# A nanobody at the helical surface of a PIN domain

An arginine at the end of a helix marks this site on a PIN domain-containing protein from Alphaproteobacteria, with a methionine-bearing loop and several leucines close by. The binder was a nanobody of 116 residues. All structures were predicted, and every outcome was computed from them rather than measured.

Target sequence: MSDAVLDSSAVLALLLAEPGADKVRSALPGALLSTVNFAEIVSKLCERGMPADQARAAIETIGVEIVDFDLDQACITGDLRNRTRSAGLSLGDRACLALASSRKLPAITADTAWTTLPNFEIIAIRGSGT

Starting nanobody: QVQLQESGGGLVQPGGSLRLSCAASGDISNIFFMGWYRQSPGKQRELVATILRSGIAAHVYSVKGRFTISRENAKNAWYLQMNSLKPEDTGVYYCHAALREDSSSWGQGTQVTVSS

This is the structural model for those sequences.
Amino acid sequence: MSDAVLDSSAVLALLLAEPGADKVRSALPGALLSTVNFAEIVSKLCERGMPADQARAAIETIGVEIVDFDLDQACITGDLRNRTRSAGLSLGDRACLALASSRKLPAITADTAWTTLPNFEIIAIRGSGT
Amino acid sequence: QVQLQESGGGLVQPGGSLRLSCAASGDISNIFFMGWYRQSPGKQRELVATILRSGIAAHVYSVKGRFTISRENAKNAWYLQMNSLKPEDTGVYYCHAALREDSSSWGQGTQVTVSS
Repeated sequence: MSDAVLDSSAVLALLLAEPGADKVRSALPGALLSTVNFAEIVSKLCERGMPADQARAAIETIGVEIVDFDLDQACITGDLRNRTRSAGLSLGDRACLALASSRKLPAITADTAWTTLPNFEIIAIRGSGT
Repeated sequence: QVQLQESGGGLVQPGGSLRLSCAASGDISNIFFMGWYRQSPGKQRELVATILRSGIAAHVYSVKGRFTISRENAKNAWYLQMNSLKPEDTGVYYCHAALREDSSSWGQGTQVTVSS
């Protein structure tokens, strides 16, 4: 059983019972979530009127290890911009990859554009096999 | 276009239980998450509990351990099981649906009165 880092889209798929949720559920033992991606998920839920403490409780219920975003990760996140430009990844996406890179773990995402990135181990929970 | 109808309110003694129901109709697939709110006399409407489409729920501190929000998929119904009721739980309880289109829908409310 391998550990993995979840991006925001993977966690949201689980929380909202969207396509790919079963793959995310299977990966929950040993899964990590950066506090940057945590913030994105809270933001998405709060936009629809959920108080932040309720959003936090919902995320914590899934049992992932929440990992603080530190200065080393911040530098990796910044450095990744050029290496990920072709996939159009956000700052939050690169924060997920920074954690995955620093821990030498795969990243799990609902965004198939990540599968085009060289030198990352990406597990897509949706999409074709292109 | 989601319509919500609450039921199950009433008068109950302290320590008693009630189960509130919220029946939803219309475009159910458009619901992002559901919540129960309450409005106590002289106060603003406040959140009590939320439930996501996955069934993952969260409750505010004052009701944690006493109230449980749940969903019955086969009936398009949501519930609030209220145990160990206290006089401060008295109020009008509203079902709320947050919709994917940045809108929401509210029920009309059901009265809960906890009193000897």

Numbering runs sequentially along each chain and follows no antibody scheme. Each round altered the working design, the best found up to that point, and was compared with it.

## CDR2 and the neighbouring loops

The first round combined L to P at position 52 in CDR2 with R to L at position 100 in CDR3. L52 had rested on target L15 and M50, while R100 had formed a salt bridge with target E18 and a backbone hydrogen bond to target R48. The modelled interface deteriorated sharply, and no reliable binding arrangement emerged. Proline may have distorted CDR2, or the salt bridge may have been needed.

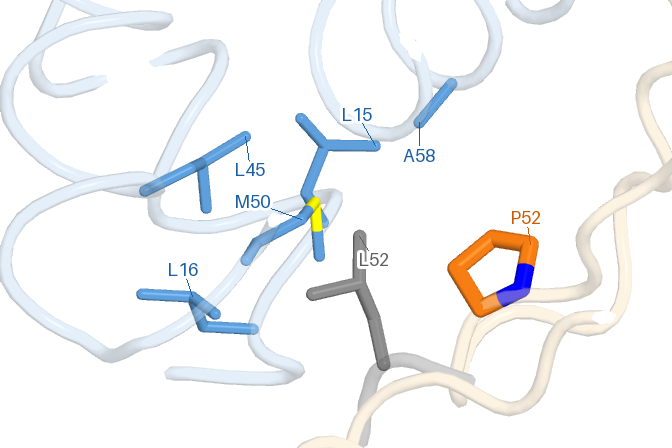
L to P at position 52 near target L15 and M50, with the old side chain gray, the new one orange and target residues blue. These views use one predicted model apiece and draw its polar contacts as dashes; the text counts only contacts that most of the models share.

Next came F to G at position 32 in CDR1 and I to W at position 56 in CDR2. F32 had covered target L16, L45 and R48, and I56 had met target A58 and T61. Again the modelled interface deteriorated greatly, leaving the nanobody's placement uncertain. Either the loss of a ring or the arrival of a bulky one could have been responsible.

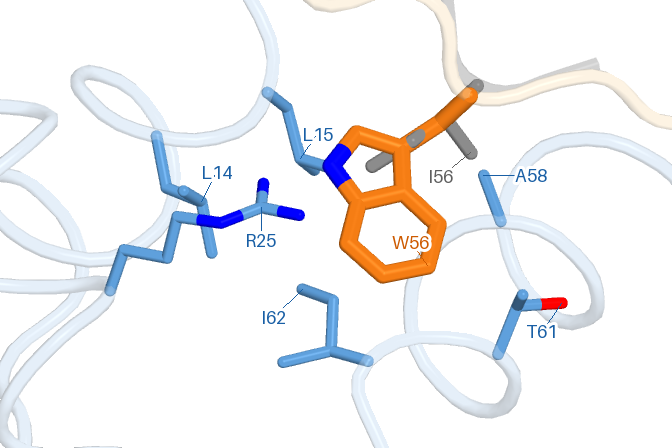
I to W at position 56, with target L15, A58, T61 and I62.

Round three substituted F to A at position 33 in CDR1, removing a ring that lay against target R48 and M50. The modelled interface improved, and this became the working design. Alanine only grazed target M50 and Q54, but the nanobody shifted. F32 reached target M50, framework Y37 hydrogen-bonded to target Q54, and framework L47 exchanged target P51 for D53. T50 left target M50, and R53 lost its hydrogen bond to target L16. The ring had probably obstructed a better seating.

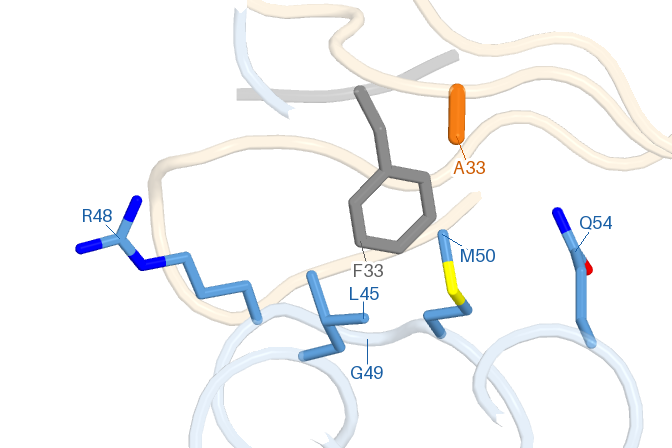
F to A at position 33, beside target R48, M50 and Q54.

## Around target R48 and L15

In CDR3, L99 now made only slight contact with target R48. With L to F at position 99, the modelled interface deteriorated markedly. Phenylalanine touched the arginine just as lightly. R100 and D102 gained contacts with it, but S54 lost its hydrogen bond to target L15, and I56 also left that leucine. The substitution may have tilted CDR2 away from the target.

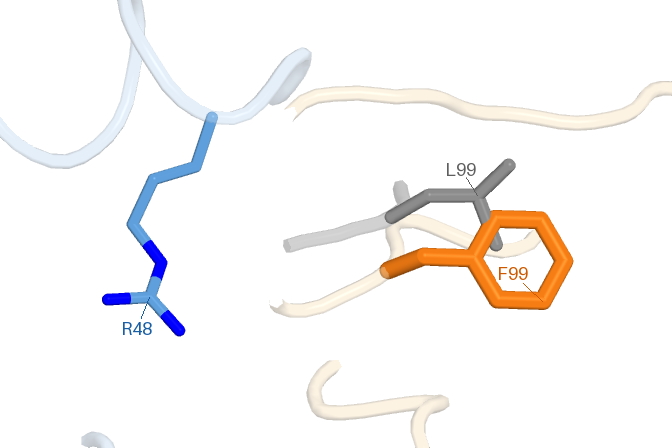
L to F at position 99, next to target R48.

Round five tested I to T at position 56, where isoleucine had settled against target L14, L15 and I62. A steep deterioration of the modelled interface followed, with no dependable placement. Threonine keeps the branched shape but is shorter and polar, and probably suited this hydrophobic patch poorly.

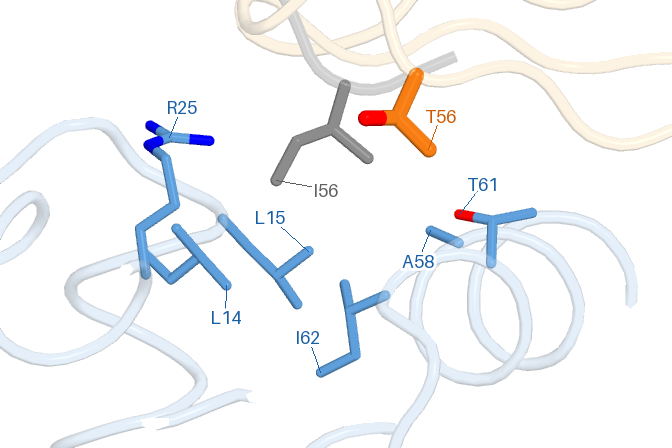
I to T at position 56, facing target L14, L15 and I62.

R to I at position 53 was then paired with D to S at position 102. R53 had merely brushed target L16, and D102 had lain against target E47. The modelled interface improved, and both were carried forward. I53 packed against target L16, S102 hydrogen-bonded to the backbone of target E47, and S54 gained packing on target L15. A better hydrophobic match and the removal of an acid beside a glutamate were both plausible causes.

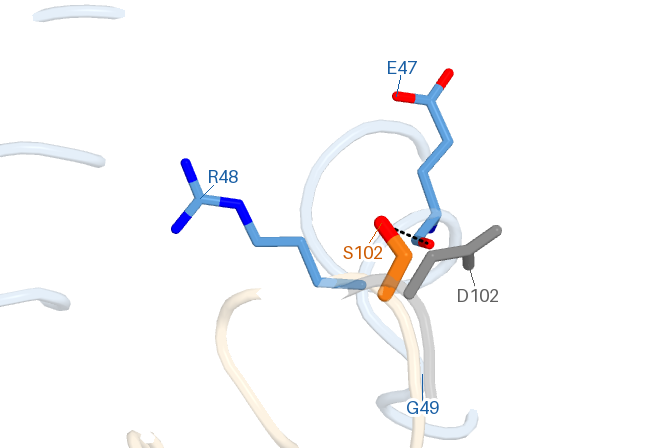
D to S at position 102, near target E47 and R48.

## The central face and the edge of CDR2

Round seven introduced A to Y at position 33 and A to F at position 58. Binder A33 had lightly touched target M50 and Q54, and binder A58 had sat against target A57 and T61. The modelled interface deteriorated severely, and the complex could not be predicted with confidence. One or both rings probably lacked room.

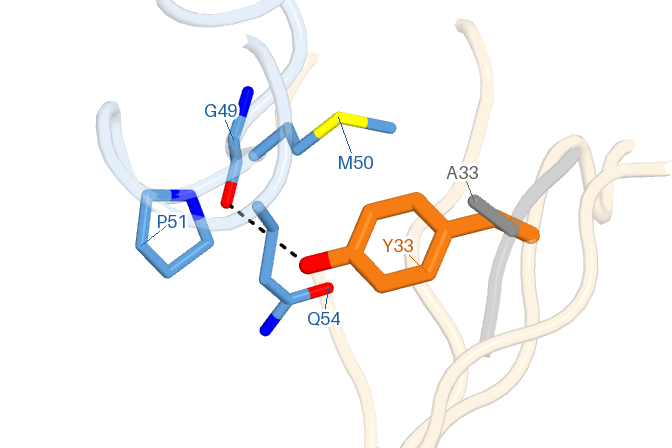
A to Y at position 33, with target M50, P51 and Q54.

The eighth round joined S to G at position 54 with L to M at position 99. S54 had hydrogen-bonded to the backbone of target L15 and packed on L15 and A17, whereas L99 had skimmed target R48. The result was a large deterioration of the modelled interface. G54 kept only a faint contact with target R25, M99 remained marginal, and F32 gained target L45. Losing the serine hydroxyl was a likely cost, though methionine may have contributed.

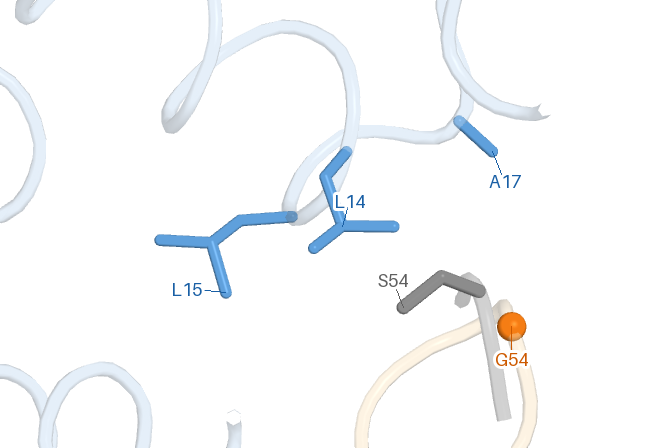
S to G at position 54, beside target L14, L15 and A17.

A to V at position 58 enlarged the side chain facing target A57 and T61. The modelled interface deteriorated substantially. Valine kept those neighbours, but the backbone hydrogen bond from binder A57 to target T61 disappeared, suggesting that even modest bulk held the surfaces apart.

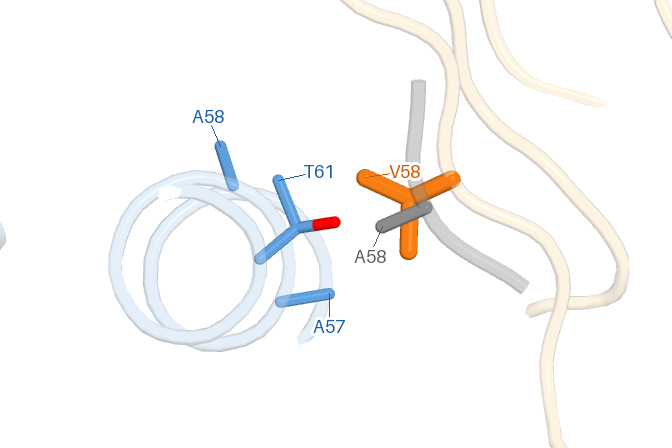
A to V at position 58, opposite target A57, A58 and T61.

## CDR1, CDR3 and the hydrophobic surface

Round ten made S to F at position 29 and E to S at position 101, neither of which had a steady target contact. The modelled interface was essentially unchanged, and the working design stood. Both new side chains also stayed clear of the target, which probably explained the tolerance.

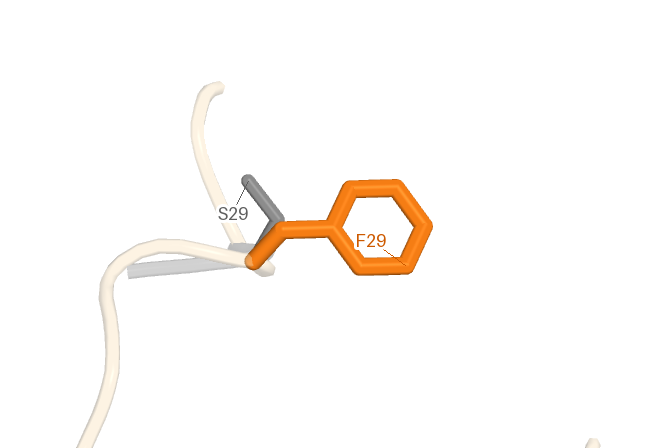
S to F at position 29, with no target residue near enough to draw.

F to D at position 32 was tried with I to L at position 56. F32 had spanned target L16, R48 and M50, and I56 had touched target L14, L15 and I62. The modelled interface deteriorated. D32 retained target L16 and formed a salt bridge with R48, while CDR3 gained contacts with target G49 and E47. However, D32 lost target M50 and L56 lost target I62, so the gains apparently did not repay the missing hydrophobic packing.

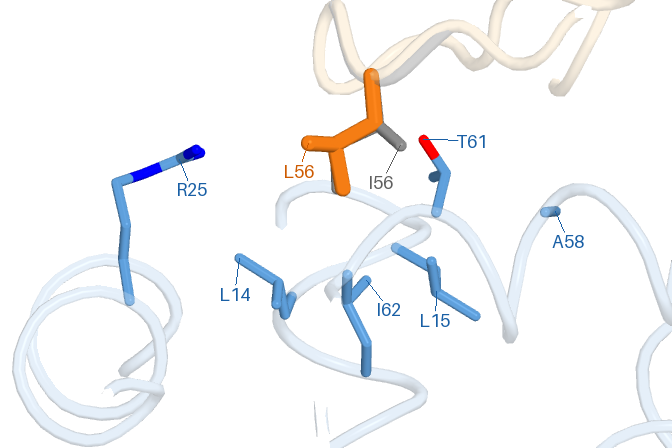
I to L at position 56, with target L14, L15 and I62.

Round twelve revisited S to F at position 29, still outside the interface, together with R to F at position 100. R100 by then held its positive charge close to target R48. The modelled interface improved, and both entered the working design. F29 made no steady contact, F100 just reached target R48, and F32 gained target L45. Relief of charge repulsion seemed the likelier cause, although the substitution at position 100 was never tested alone.

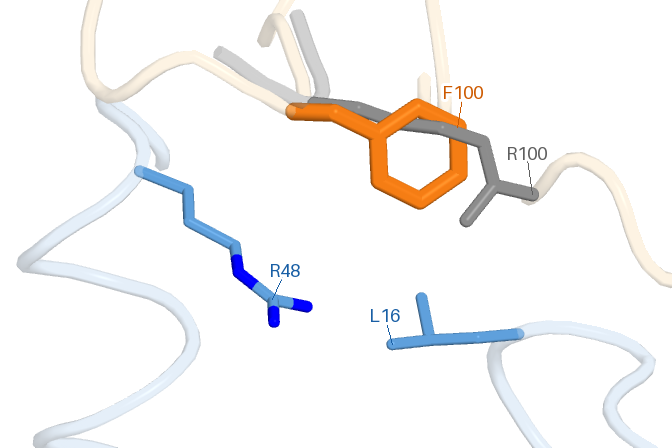
R to F at position 100, near target L16 and R48.

## The target's methionine loop and its flank

The following round combined I to M at position 53 with H to N at position 96. I53 had packed on target L16, while H96 had hydrogen-bonded to the backbone of target G49 and rested on P51. The modelled interface deteriorated heavily. M53 found no steady partner, and N96 bonded to target Q54 instead. Although F100 packed on target R48, F32 lost target L45, S54 its packing on target L15, and S104 target G49. Either substitution could have loosened the fit.

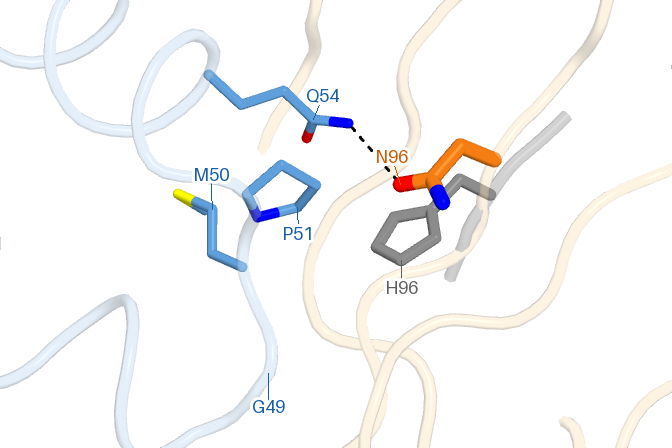
H to N at position 96, with target G49, P51 and Q54.

With A to V at position 33, where alanine had only grazed target M50 and Q54, the modelled interface deteriorated sharply. V33 packed on target M50 and Y37 engaged target D53, but A98 lost target M50, F32 lost target L45, and S54 lost its packing on target L15. Like the rings, valine was probably too large for close seating.

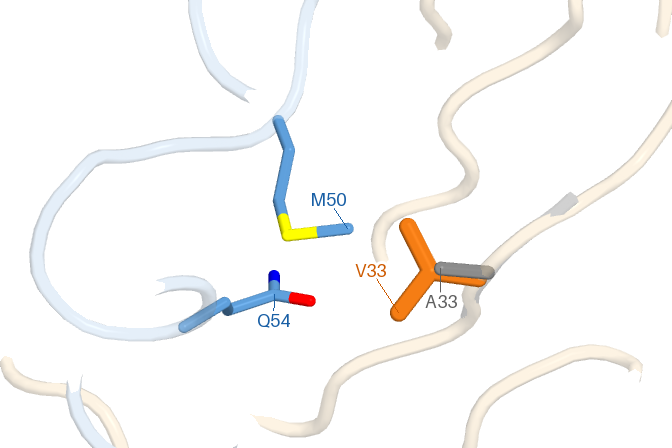
A to V at position 33, facing target M50 and Q54.

S to A at position 102 removed a hydroxyl from a residue that by then scarcely met target E47 and R48. The modelled interface held about level, and serine was kept. Alanine made the same light contacts, suggesting that the hydroxyl was dispensable.

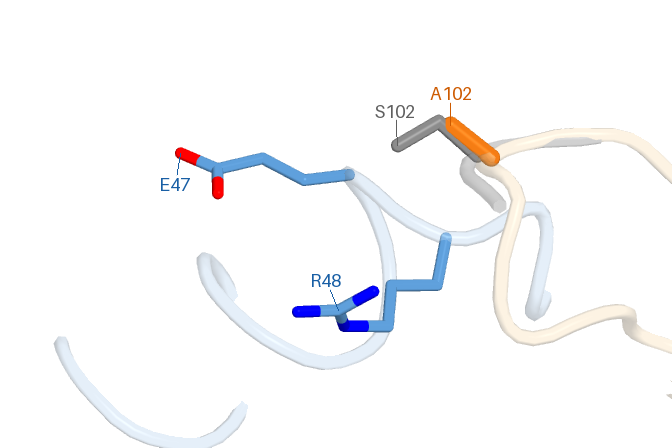
S to A at position 102, beside target E47 and R48.

## What the site asks of a binder

The best design came from round twelve and carried F29, A33, I53, F100 and S102. Its interface was confidently predicted and greatly improved over the starting model.

Final nanobody: QVQLQESGGGLVQPGGSLRLSCAASGDIFNIFAMGWYRQSPGKQRELVATILISGIAAHVYSVKGRFTISRENAKNAWYLQMNSLKPEDTGVYYCHAALFESSSSWGQGTQVTVSS

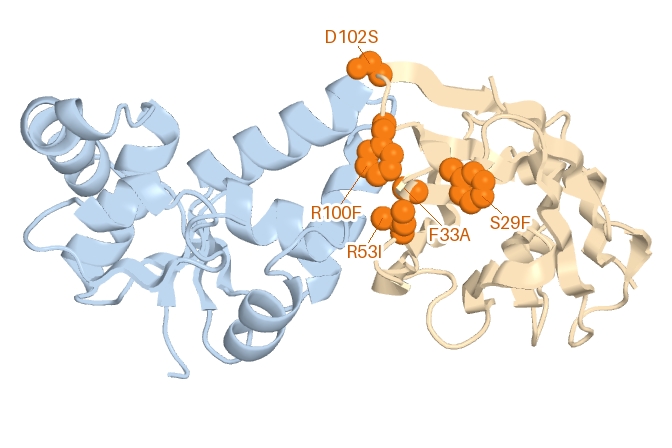
The final complex, with the target pale blue, the binder pale orange and side chains differing from the start as orange spheres.

The predictions favored hydrophobic cover of the target's leucines and methionine: binder F32 across target L16, L45, R48 and M50, L52 on target L15, I53 on target L16, and I56 against target L14, L15 and I62. Hydrogen bonds surrounded this core, from binder S54, H96 and L99 to the backbone of target L15, G49 and R48 respectively, from binder Y37 and T50 to target Q54, and from the backbone of binder A57 to target T61. Many of these residues were varied only in pairs, or not at all, so their individual importance remained uncertain.

The clearest predicted preferences were for alanine at binder positions 33 and 58, where even valine was costly, for isoleucine over threonine at 56, and for leucine over phenylalanine at 99. More tentatively, the models favored uncharged residues at 100 and 102, while positions 29 and 101 appeared permissive. They argued against added bulk where the surfaces met closely, like charges beside target R48 or E47, and trading hydrophobic packing for a salt bridge.